# Side-chain swaps in a minibinder against Stenotrophomonas F420H(2):quinone oxidoreductase

The site on F420H(2):quinone oxidoreductase from Stenotrophomonas posed a problem of mixed chemistry. Nonpolar side chains from helices and strands lay among acidic residues and exposed backbone groups, and a binder covering such a surface must offset the cost of stripping water from any polar atoms it buries. All structures and outcomes described here were computed, and none was measured in an experiment.

Target sequence: MLRAVAYRSVAVPGIDAPRLERIVHGAQRFNRMAGVTGAMLFDGARFLQYIEGPEDGIEGAIGRIRSSSDHERLHMLGDSVIETRRFPSWDMSCLMQPNTVLDRLFVAPWGSMDRSLDPAGNPVGGLLLLRRLID

Starting sequence of the 93-residue minibinder: SRRREEAERFRARIEERFSKLLKRKNLDAIRDFLEEIRRDFAEKIRESPEARKQFLFILLFIWQRVKHKLGGRDPEGLARLREFIDSLKKEAQ

Folding the sequences together gives this model.
Amino acid sequence: MLRAVAYRSVAVPGIDAPRLERIVHGAQRFNRMAGVTGAMLFDGARFLQYIEGPEDGIEGAIGRIRSSSDHERLHMLGDSVIETRRFPSWDMSCLMQPNTVLDRLFVAPWGSMDRSLDPAGNPVGGLLLLRRLID
Amino acid sequence: SRRREEAERFRARIEERFSKLLKRKNLDAIRDFLEEIRRDFAEKIRESPEARKQFLFILLFIWQRVKHKLGGRDPEGLARLREFIDSLKKEAQ
């Protein structure tokens, strides 16, 4: 049984590239061991992370994320059971995005497992928006 | 505010050029682009901690994109590019 989680947080003040690189590298190491795939977005101040994997791997990743001193104000955007991975080859790469992109992702729905993706012009789920950015 | 707008436009131009280079999948071209960015930042780094911070973020995000897009294609070439990026980071610090 696979689980997917999306969340947002605020990076600690003064975060720099060496610290961000350590955050990303640590996440990549843990997630590889735990069978977790996903992506991280950063706008200079805020994070959005999407992770997917086996239940025990996701629980471990969440525990690590909640205990991290690298960010604050952790908010869950979505948490659901999934049948198949959406990003099986993603190793938690971190992508810089404009703050307006994260704003849109923060208010998008993340709980839908609807296989019929919305055609252009209508509100779309967070997973579809994320896929468009990554692909 | 003017500095912020200029920095954002600069990053946008870098992103546009880099995206085109990444589609070509040519690590030598990416290395040449990084050297151009280094030259553009050389004087600014001496004058400003903010410019140094910006340069280091650019290096990190270019590496993340290259690793993501080209990670399985040329391990030796990626290792050489990583070493080059590390040398640029050391010079900036």
């Amino acid at each position: 049984m696979l689980r997917a989680v999306a969340y947002r947080s605020v990076a600690v003040p003064g975060i720099d590239a060496p610290r961000l690189e350590r955050i990303v590298h640590g996440a990549q190491r843990f997630n590889r061991m735990a069978g977790v795939t996903g992506a991280m977005l950063f706008d200079g101040a805020r994070f959005l992370q999407y992770i997917e994997g086996p239940e025990d791997g996701i629980e471990g990743a969440i525990g690590r994320i909640r205990s991290s001193s690298d960010h604050e104000r952790l908010h869950m955007l979505g948490d659901s059971v999934i049948e198949t991975r959406r990003f099986p080859s993603w190793d938690m790469s971190c992508l810089m995005q404009p703050n307006t992109v994260l704003d849109r992702l923060f208010v998008a729905p993340w709980g839908s497992m609807d296989r019929s993706l919305d055609p252009a012009g209508n509100p779309v789920g967070g997973l579809l928006l994320l896929r468009r950015l990554i692909d | 505010s003017r500095r912020r707008e200029e920095a954002e436009r600069f990053r946008a131009r870098i992103e546009e050029r880099f995206s085109k280079l990444l589609k070509r999948k040519n690590l030598d071209a990416i290395r040449d682009f990084l050297e151009e960015i280094r030259r553009d930042f050389a004087e600014k780094i001496r004058e400003s901690p903010e410019a140094r911070k910006q340069f280091l973020f650019i290096l990190l995000f270019i590496w993340q994109r290259v690793k993501h897009k080209l990670g399985g294609r040329d391990p030796e070439g990626l290792a050489r590019l990583r070493e080059f990026i590390d040398s640029l980071k050391k010079e900036a610090q």

Each mutant was made from the best design so far, called the incumbent, and compared with it. Swaps always refer to binder residues.

## Phe57Val

The predicted call for Phe57Val was greatly reduced binding. In binder helix 3, Phe57 had rested against target Asp16, Ala17, Leu20 and Phe42, whereas the mutant could not be placed reliably. Valine was probably too short to cover the same surface.

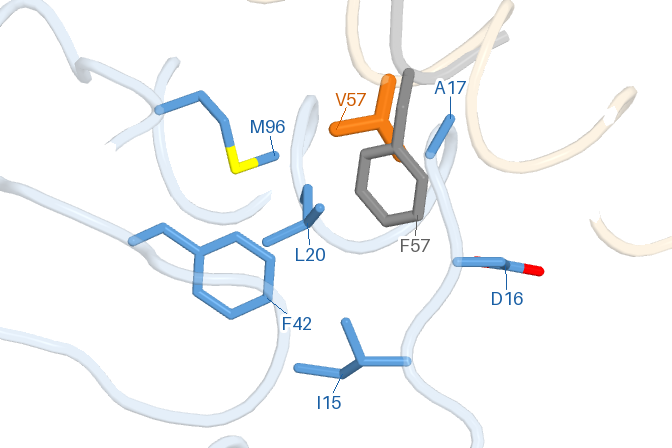
Phe57Val is shown with the old side chain gray, the new one orange, and target residues including Ala17, Leu20 and Phe42 blue. These views use one predicted model apiece and draw its polar contacts as dashes; a bond that most other predictions lack is treated as absent in the text.

## Leu56Ile/Gln64Arg

The predicted affinity of Leu56Ile/Gln64Arg decreased sharply. In helix 3, Leu56 had only grazed target Ala17, while binder Gln64 had hydrogen-bonded to the backbone of target Cys94. No dependable binding mode remained. The long, charged arginine was the likelier cause, although the swaps were not separated.

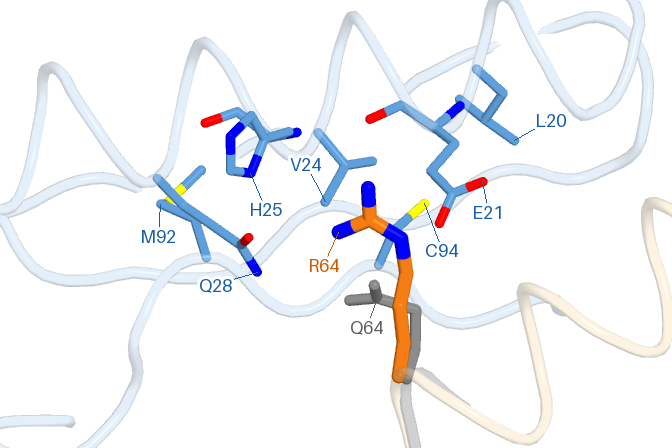
Gln64Arg is overlaid on the earlier design's pose, near target Val24, Gln28 and Cys94.

## Arg65Val

For modelled binding, Arg65Val was about neutral, and it was not kept. Arg65 in helix 3 had packed against target Leu95, which valine scarcely reached, suggesting that this contact contributed little.

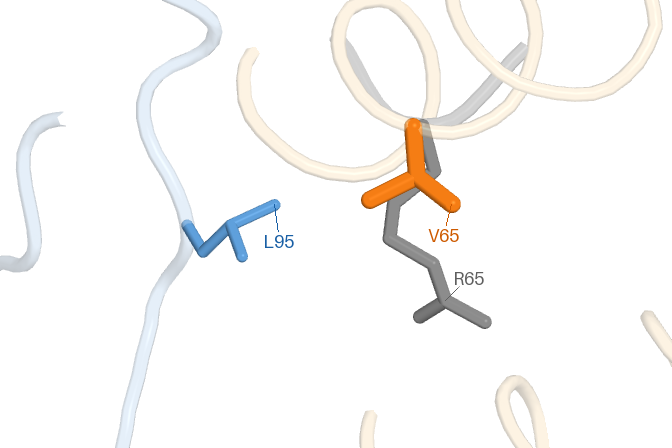
Arg65Val is shown beside target Leu95.

## Gln64Lys

Modelling Gln64Lys suggested much poorer binding. Glutamine had bonded to the backbone of target Cys94, but the lysine mutant had no convincing placement. A positive charge may have been too costly to bury there.

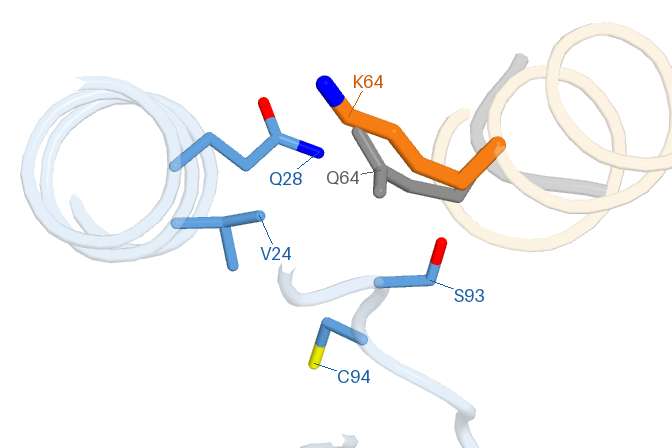
Gln64Lys is shown with target Val24, Gln28, Ser93 and Cys94.

## Ala12Asp/His68Gln

Ala12Asp/His68Gln was predicted to gain affinity and became the incumbent. In helix 3, His68 had leaned on target Trp90. Glutamine kept that contact, packed against and hydrogen-bonded to target Ser93, and bonded to the backbone of target Ser89. Binder position 12, in helix 1, made no persistent contact before or after. The flexible amide plausibly suited this polar loop, but neither swap could be credited alone.

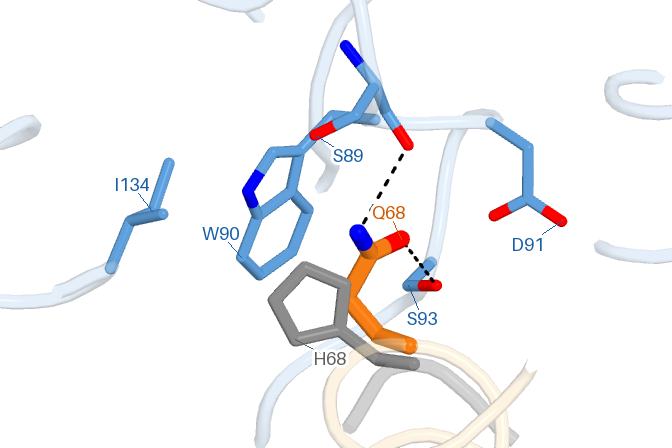
His68Gln is shown with target Ser89, Trp90 and Ser93.

## Phe61Leu/Arg82Glu

The prediction for Phe61Leu/Arg82Glu was severely impaired binding. Phe61 in helix 3 had nestled among target Leu20, Phe42, Cys94, Leu95 and Met96. Binder Arg82 in helix 4, originally salt-bridged to target Glu21, only brushed it in the incumbent. The mutant lacked a reliable pose, perhaps because leucine underfilled the nonpolar patch, glutamate repelled target Glu21, or both.

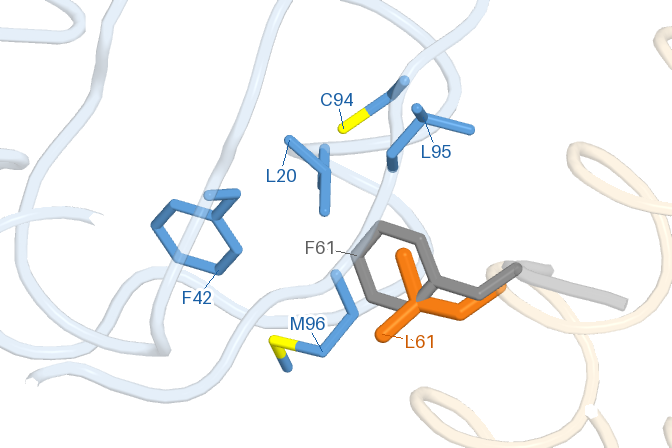
Phe61Leu is shown among target Leu20, Phe42, Cys94, Leu95 and Met96.

## Gln68Ile

The predicted call for Gln68Ile was reduced binding. Isoleucine packed against target Trp90, Ser93 and Leu95 but could not make glutamine's hydrogen bonds to target Ser89 and Ser93. Binder Lys67 also lost its bond to target Gln28. Added nonpolar contact apparently did not repay these losses.

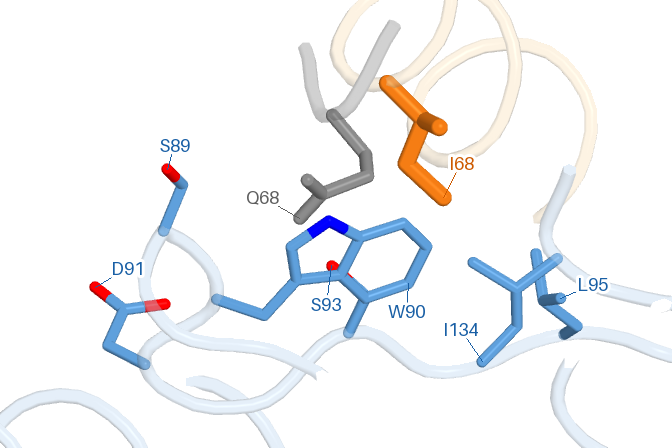
Gln68Ile is shown with target Ser89, Trp90, Ser93 and Leu95.

## Lys53Trp

The computed affinity of Lys53Trp fell steeply. Lys53 in helix 3 had hydrogen-bonded to the backbone of target Ile15 and lain against target Asp16. The mutant found no well-defined pose, possibly because a bulky, neutral indole could not replace a slender cation beside this acidic loop.

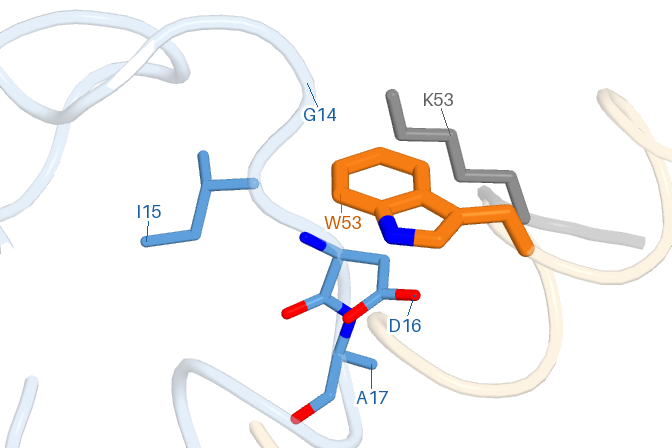
Lys53Trp is overlaid on the earlier design's pose, near target Gly14, Ile15, Asp16 and Ala17.

## Leu60Phe

For predicted binding, Leu60Phe was roughly neutral, so leucine stayed. In helix 3, Leu60 had contacted target Leu20 and Glu21. Phenylalanine kept both and reached target Val24, which suggested room for a ring but little reward for it.

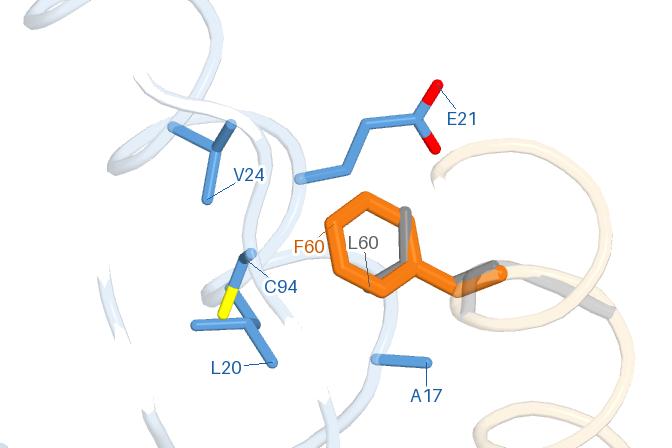
Leu60Phe is shown with target Leu20, Glu21 and Val24.

## Phe61Tyr

Modelling Phe61Tyr suggested far poorer binding. Phenylalanine had occupied the patch around target Leu20, Phe42 and Met96, and adding a hydroxyl left no trustworthy complex. That group probably lacked either space or a hydrogen-bonding partner.

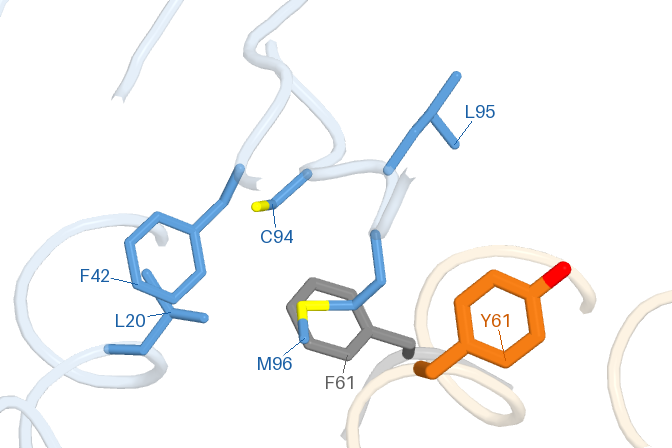
Phe61Tyr is shown among target Leu20, Phe42, Cys94, Leu95 and Met96.

## Gln64Val

Gln64Val was predicted to lose much affinity. Glutamine had bonded to target Gln28 and the backbone of target Cys94, whereas valine met only target Val24. The binder shifted, gaining contacts with target Met40, Trp90 and Met96 but losing the hydrogen bonds of binder Lys67 and Gln68. A short, branched side chain seemed unable to reach the target strand.

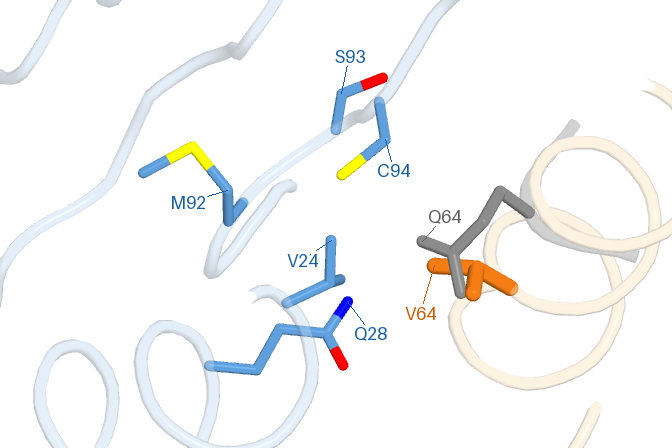
Gln64Val is shown with target Val24, Gln28 and Cys94.

## Gln64Met

The prediction for Gln64Met was improved binding, and the swap was carried forward. Methionine gave up glutamine's hydrogen bonds, packed against target Val24 and Cys94, and made a backbone hydrogen bond with target Ser93. Binder Asp12 gained contact with target Pro98, and binder Leu60 with target Ala17, while the bonds from binder Lys67 to target Gln28 and binder Gln68 to target Ser93 disappeared. A long, uncharged side chain apparently bridged the target's helix and strand well without being polar.

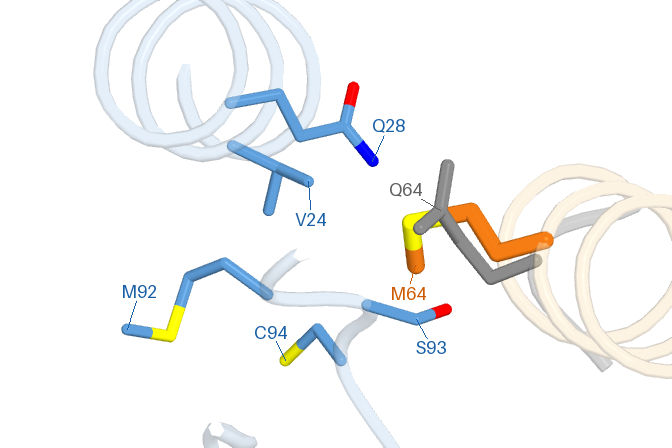
Gln64Met is shown with target Val24, Gln28, Ser93 and Cys94.

## Lys53Ala

The predicted call for Lys53Ala was greatly reduced binding. Alanine made no lasting contact, forfeiting lysine's bond to the backbone of target Ile15 and its packing against target Asp16. Together with the tryptophan mutant, this implied a need for lysine's reach and amino group.

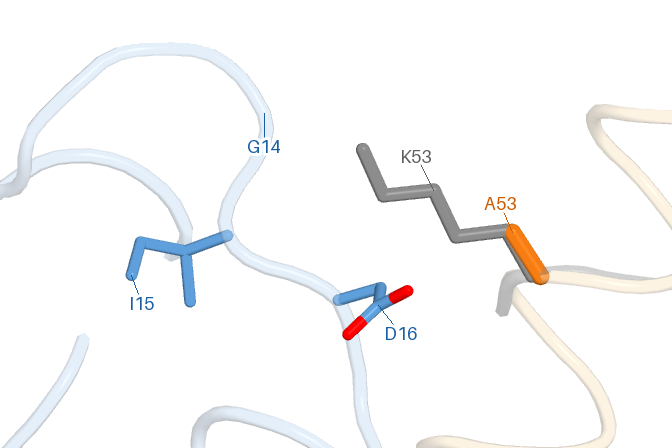
Lys53Ala is shown beside target Gly14, Ile15 and Asp16.

## Leu60Met

The modelled affinity of Leu60Met decreased. Both side chains lay against target Ala17, Leu20 and Glu21, so the contacts did not explain the difference.

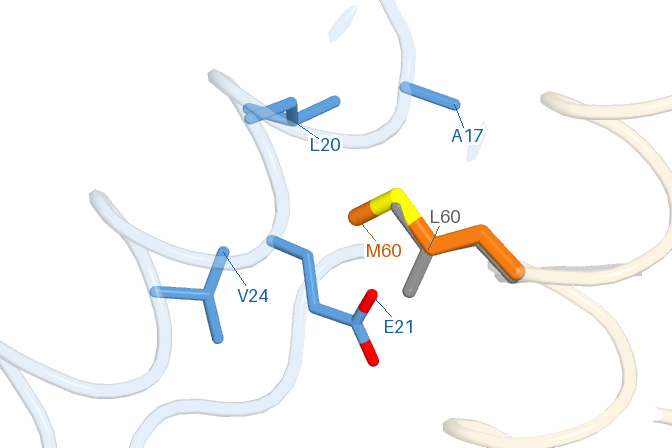
Leu60Met is shown with target Ala17, Leu20, Glu21 and Val24.

## Met64Gln/Lys69His

For predicted binding, Met64Gln/Lys69His was detrimental. Binder Gln64, Lys67 and Gln68 recovered their earlier hydrogen bonds, but methionine's packing was lost, along with contacts made by binder Asp12, Lys53 and Leu60. In helix 3, Lys69 had lacked a steady partner, and histidine only skimmed target Trp90 and Ile134. The result fitted a preference for methionine at position 64, although histidine may have contributed.

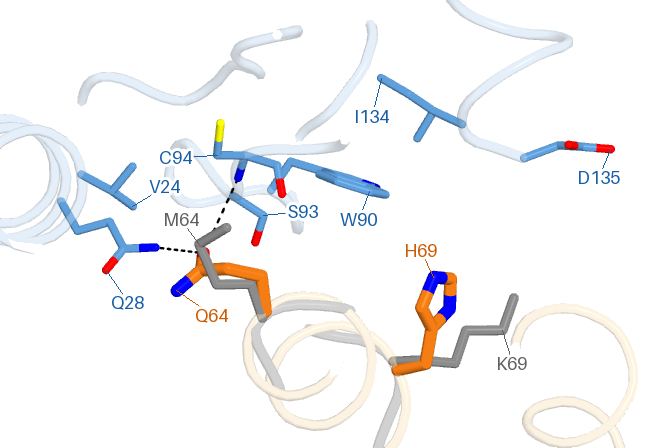
Met64Gln/Lys69His is shown with target Val24, Gln28, Trp90, Cys94 and Ile134.

## Glu15Ile

Modelling Glu15Ile suggested better binding, and the mutant became the incumbent. In helix 1, glutamate had hardly reached target Met96 and Gln97, whereas isoleucine packed against that methionine. Binder Arg65 traded contact with target Leu95 for a hydrogen bond to the backbone of target Ile134. Binder Gln68 lost its bond to target Ser89, and binder Arg82 its salt bridge to target Glu21. Covering the nonpolar methionine plausibly outweighed those losses.

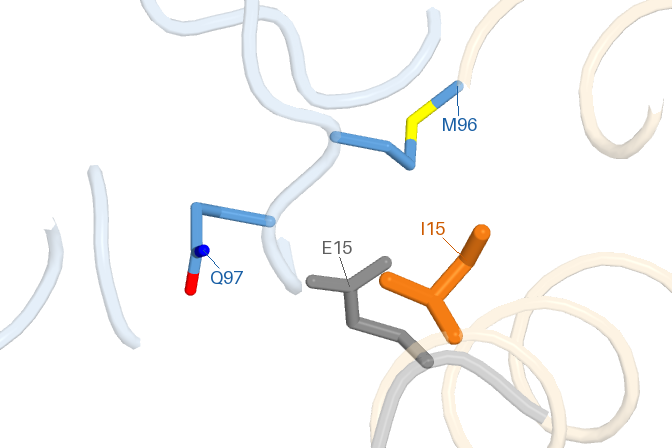
Glu15Ile is shown beside target Met96 and Gln97.

## Ile15Ala

Ile15Ala was predicted to lose affinity. Alanine no longer reached target Met96, although binder Arg82 regained its salt bridge to target Glu21. This suggested that isoleucine's packing mattered beyond the mere removal of glutamate's charge.

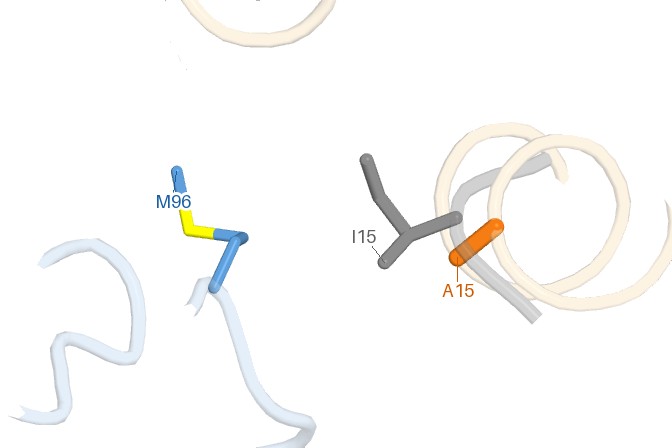
Binder swap Ile15Ala is shown beside target Met96.

## Met64Asn

The prediction for Met64Asn was strongly impaired binding. Methionine had spanned target Val24 and Cys94, while asparagine only brushed target Ser93 and Cys94, and binder Leu60 lost contact with target Ala17. Like valine, asparagine was probably too short.

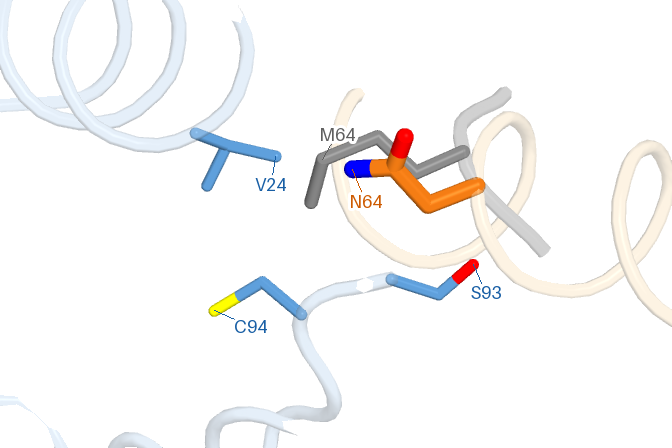
Met64Asn is shown with target Val24, Ser93 and Cys94.

## Ala12Asp/Glu15Ile/Gln64Met/His68Gln

The best design overall carried Ala12Asp/Glu15Ile/Gln64Met/His68Gln. Its predicted binding was far better than that of the starting design, and its interface was modelled with confidence.

Final sequence: SRRREEAERFRDRIIERFSKLLKRKNLDAIRDFLEEIRRDFAEKIRESPEARKQFLFILLFIWMRVKQKLGGRDPEGLARLREFIDSLKKEAQ

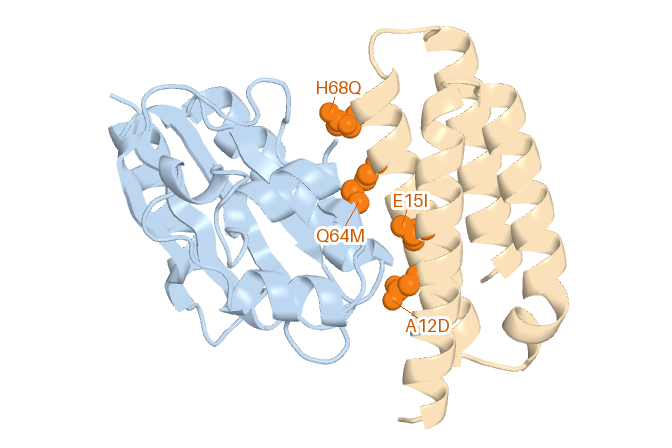
The whole final complex is shown with the target pale blue, the binder pale orange, and side chains that differ from the start as orange spheres.

The predictions favored a nonpolar core on binder helix 3, with Phe57 and Phe61 covering target Leu20, Phe42 and Met96, and leucine or phenylalanine at binder position 60. Binder position 64 called for a long, uncharged side chain, best met by methionine against target Val24 and Cys94. From helix 1, binder Ile15 added cover over target Met96, alongside binder Arg11, which also bonded to the backbone of target Asp43 but was never varied. The contribution of binder Asp12 was not isolated.

At the edges, the predictions favored binder Lys53 bonded to the backbone of target Ile15, and binder Gln68 against target Trp90 and Ser93, although that glutamine's hydrogen bonds did not persist. Binder position 65 tolerated valine. The binder residues they disfavored were tryptophan or alanine at 53, valine at 57, methionine at 60, tyrosine and possibly leucine at 61, short or positively charged side chains at 64, isoleucine at 68, and alanine or glutamate at 15.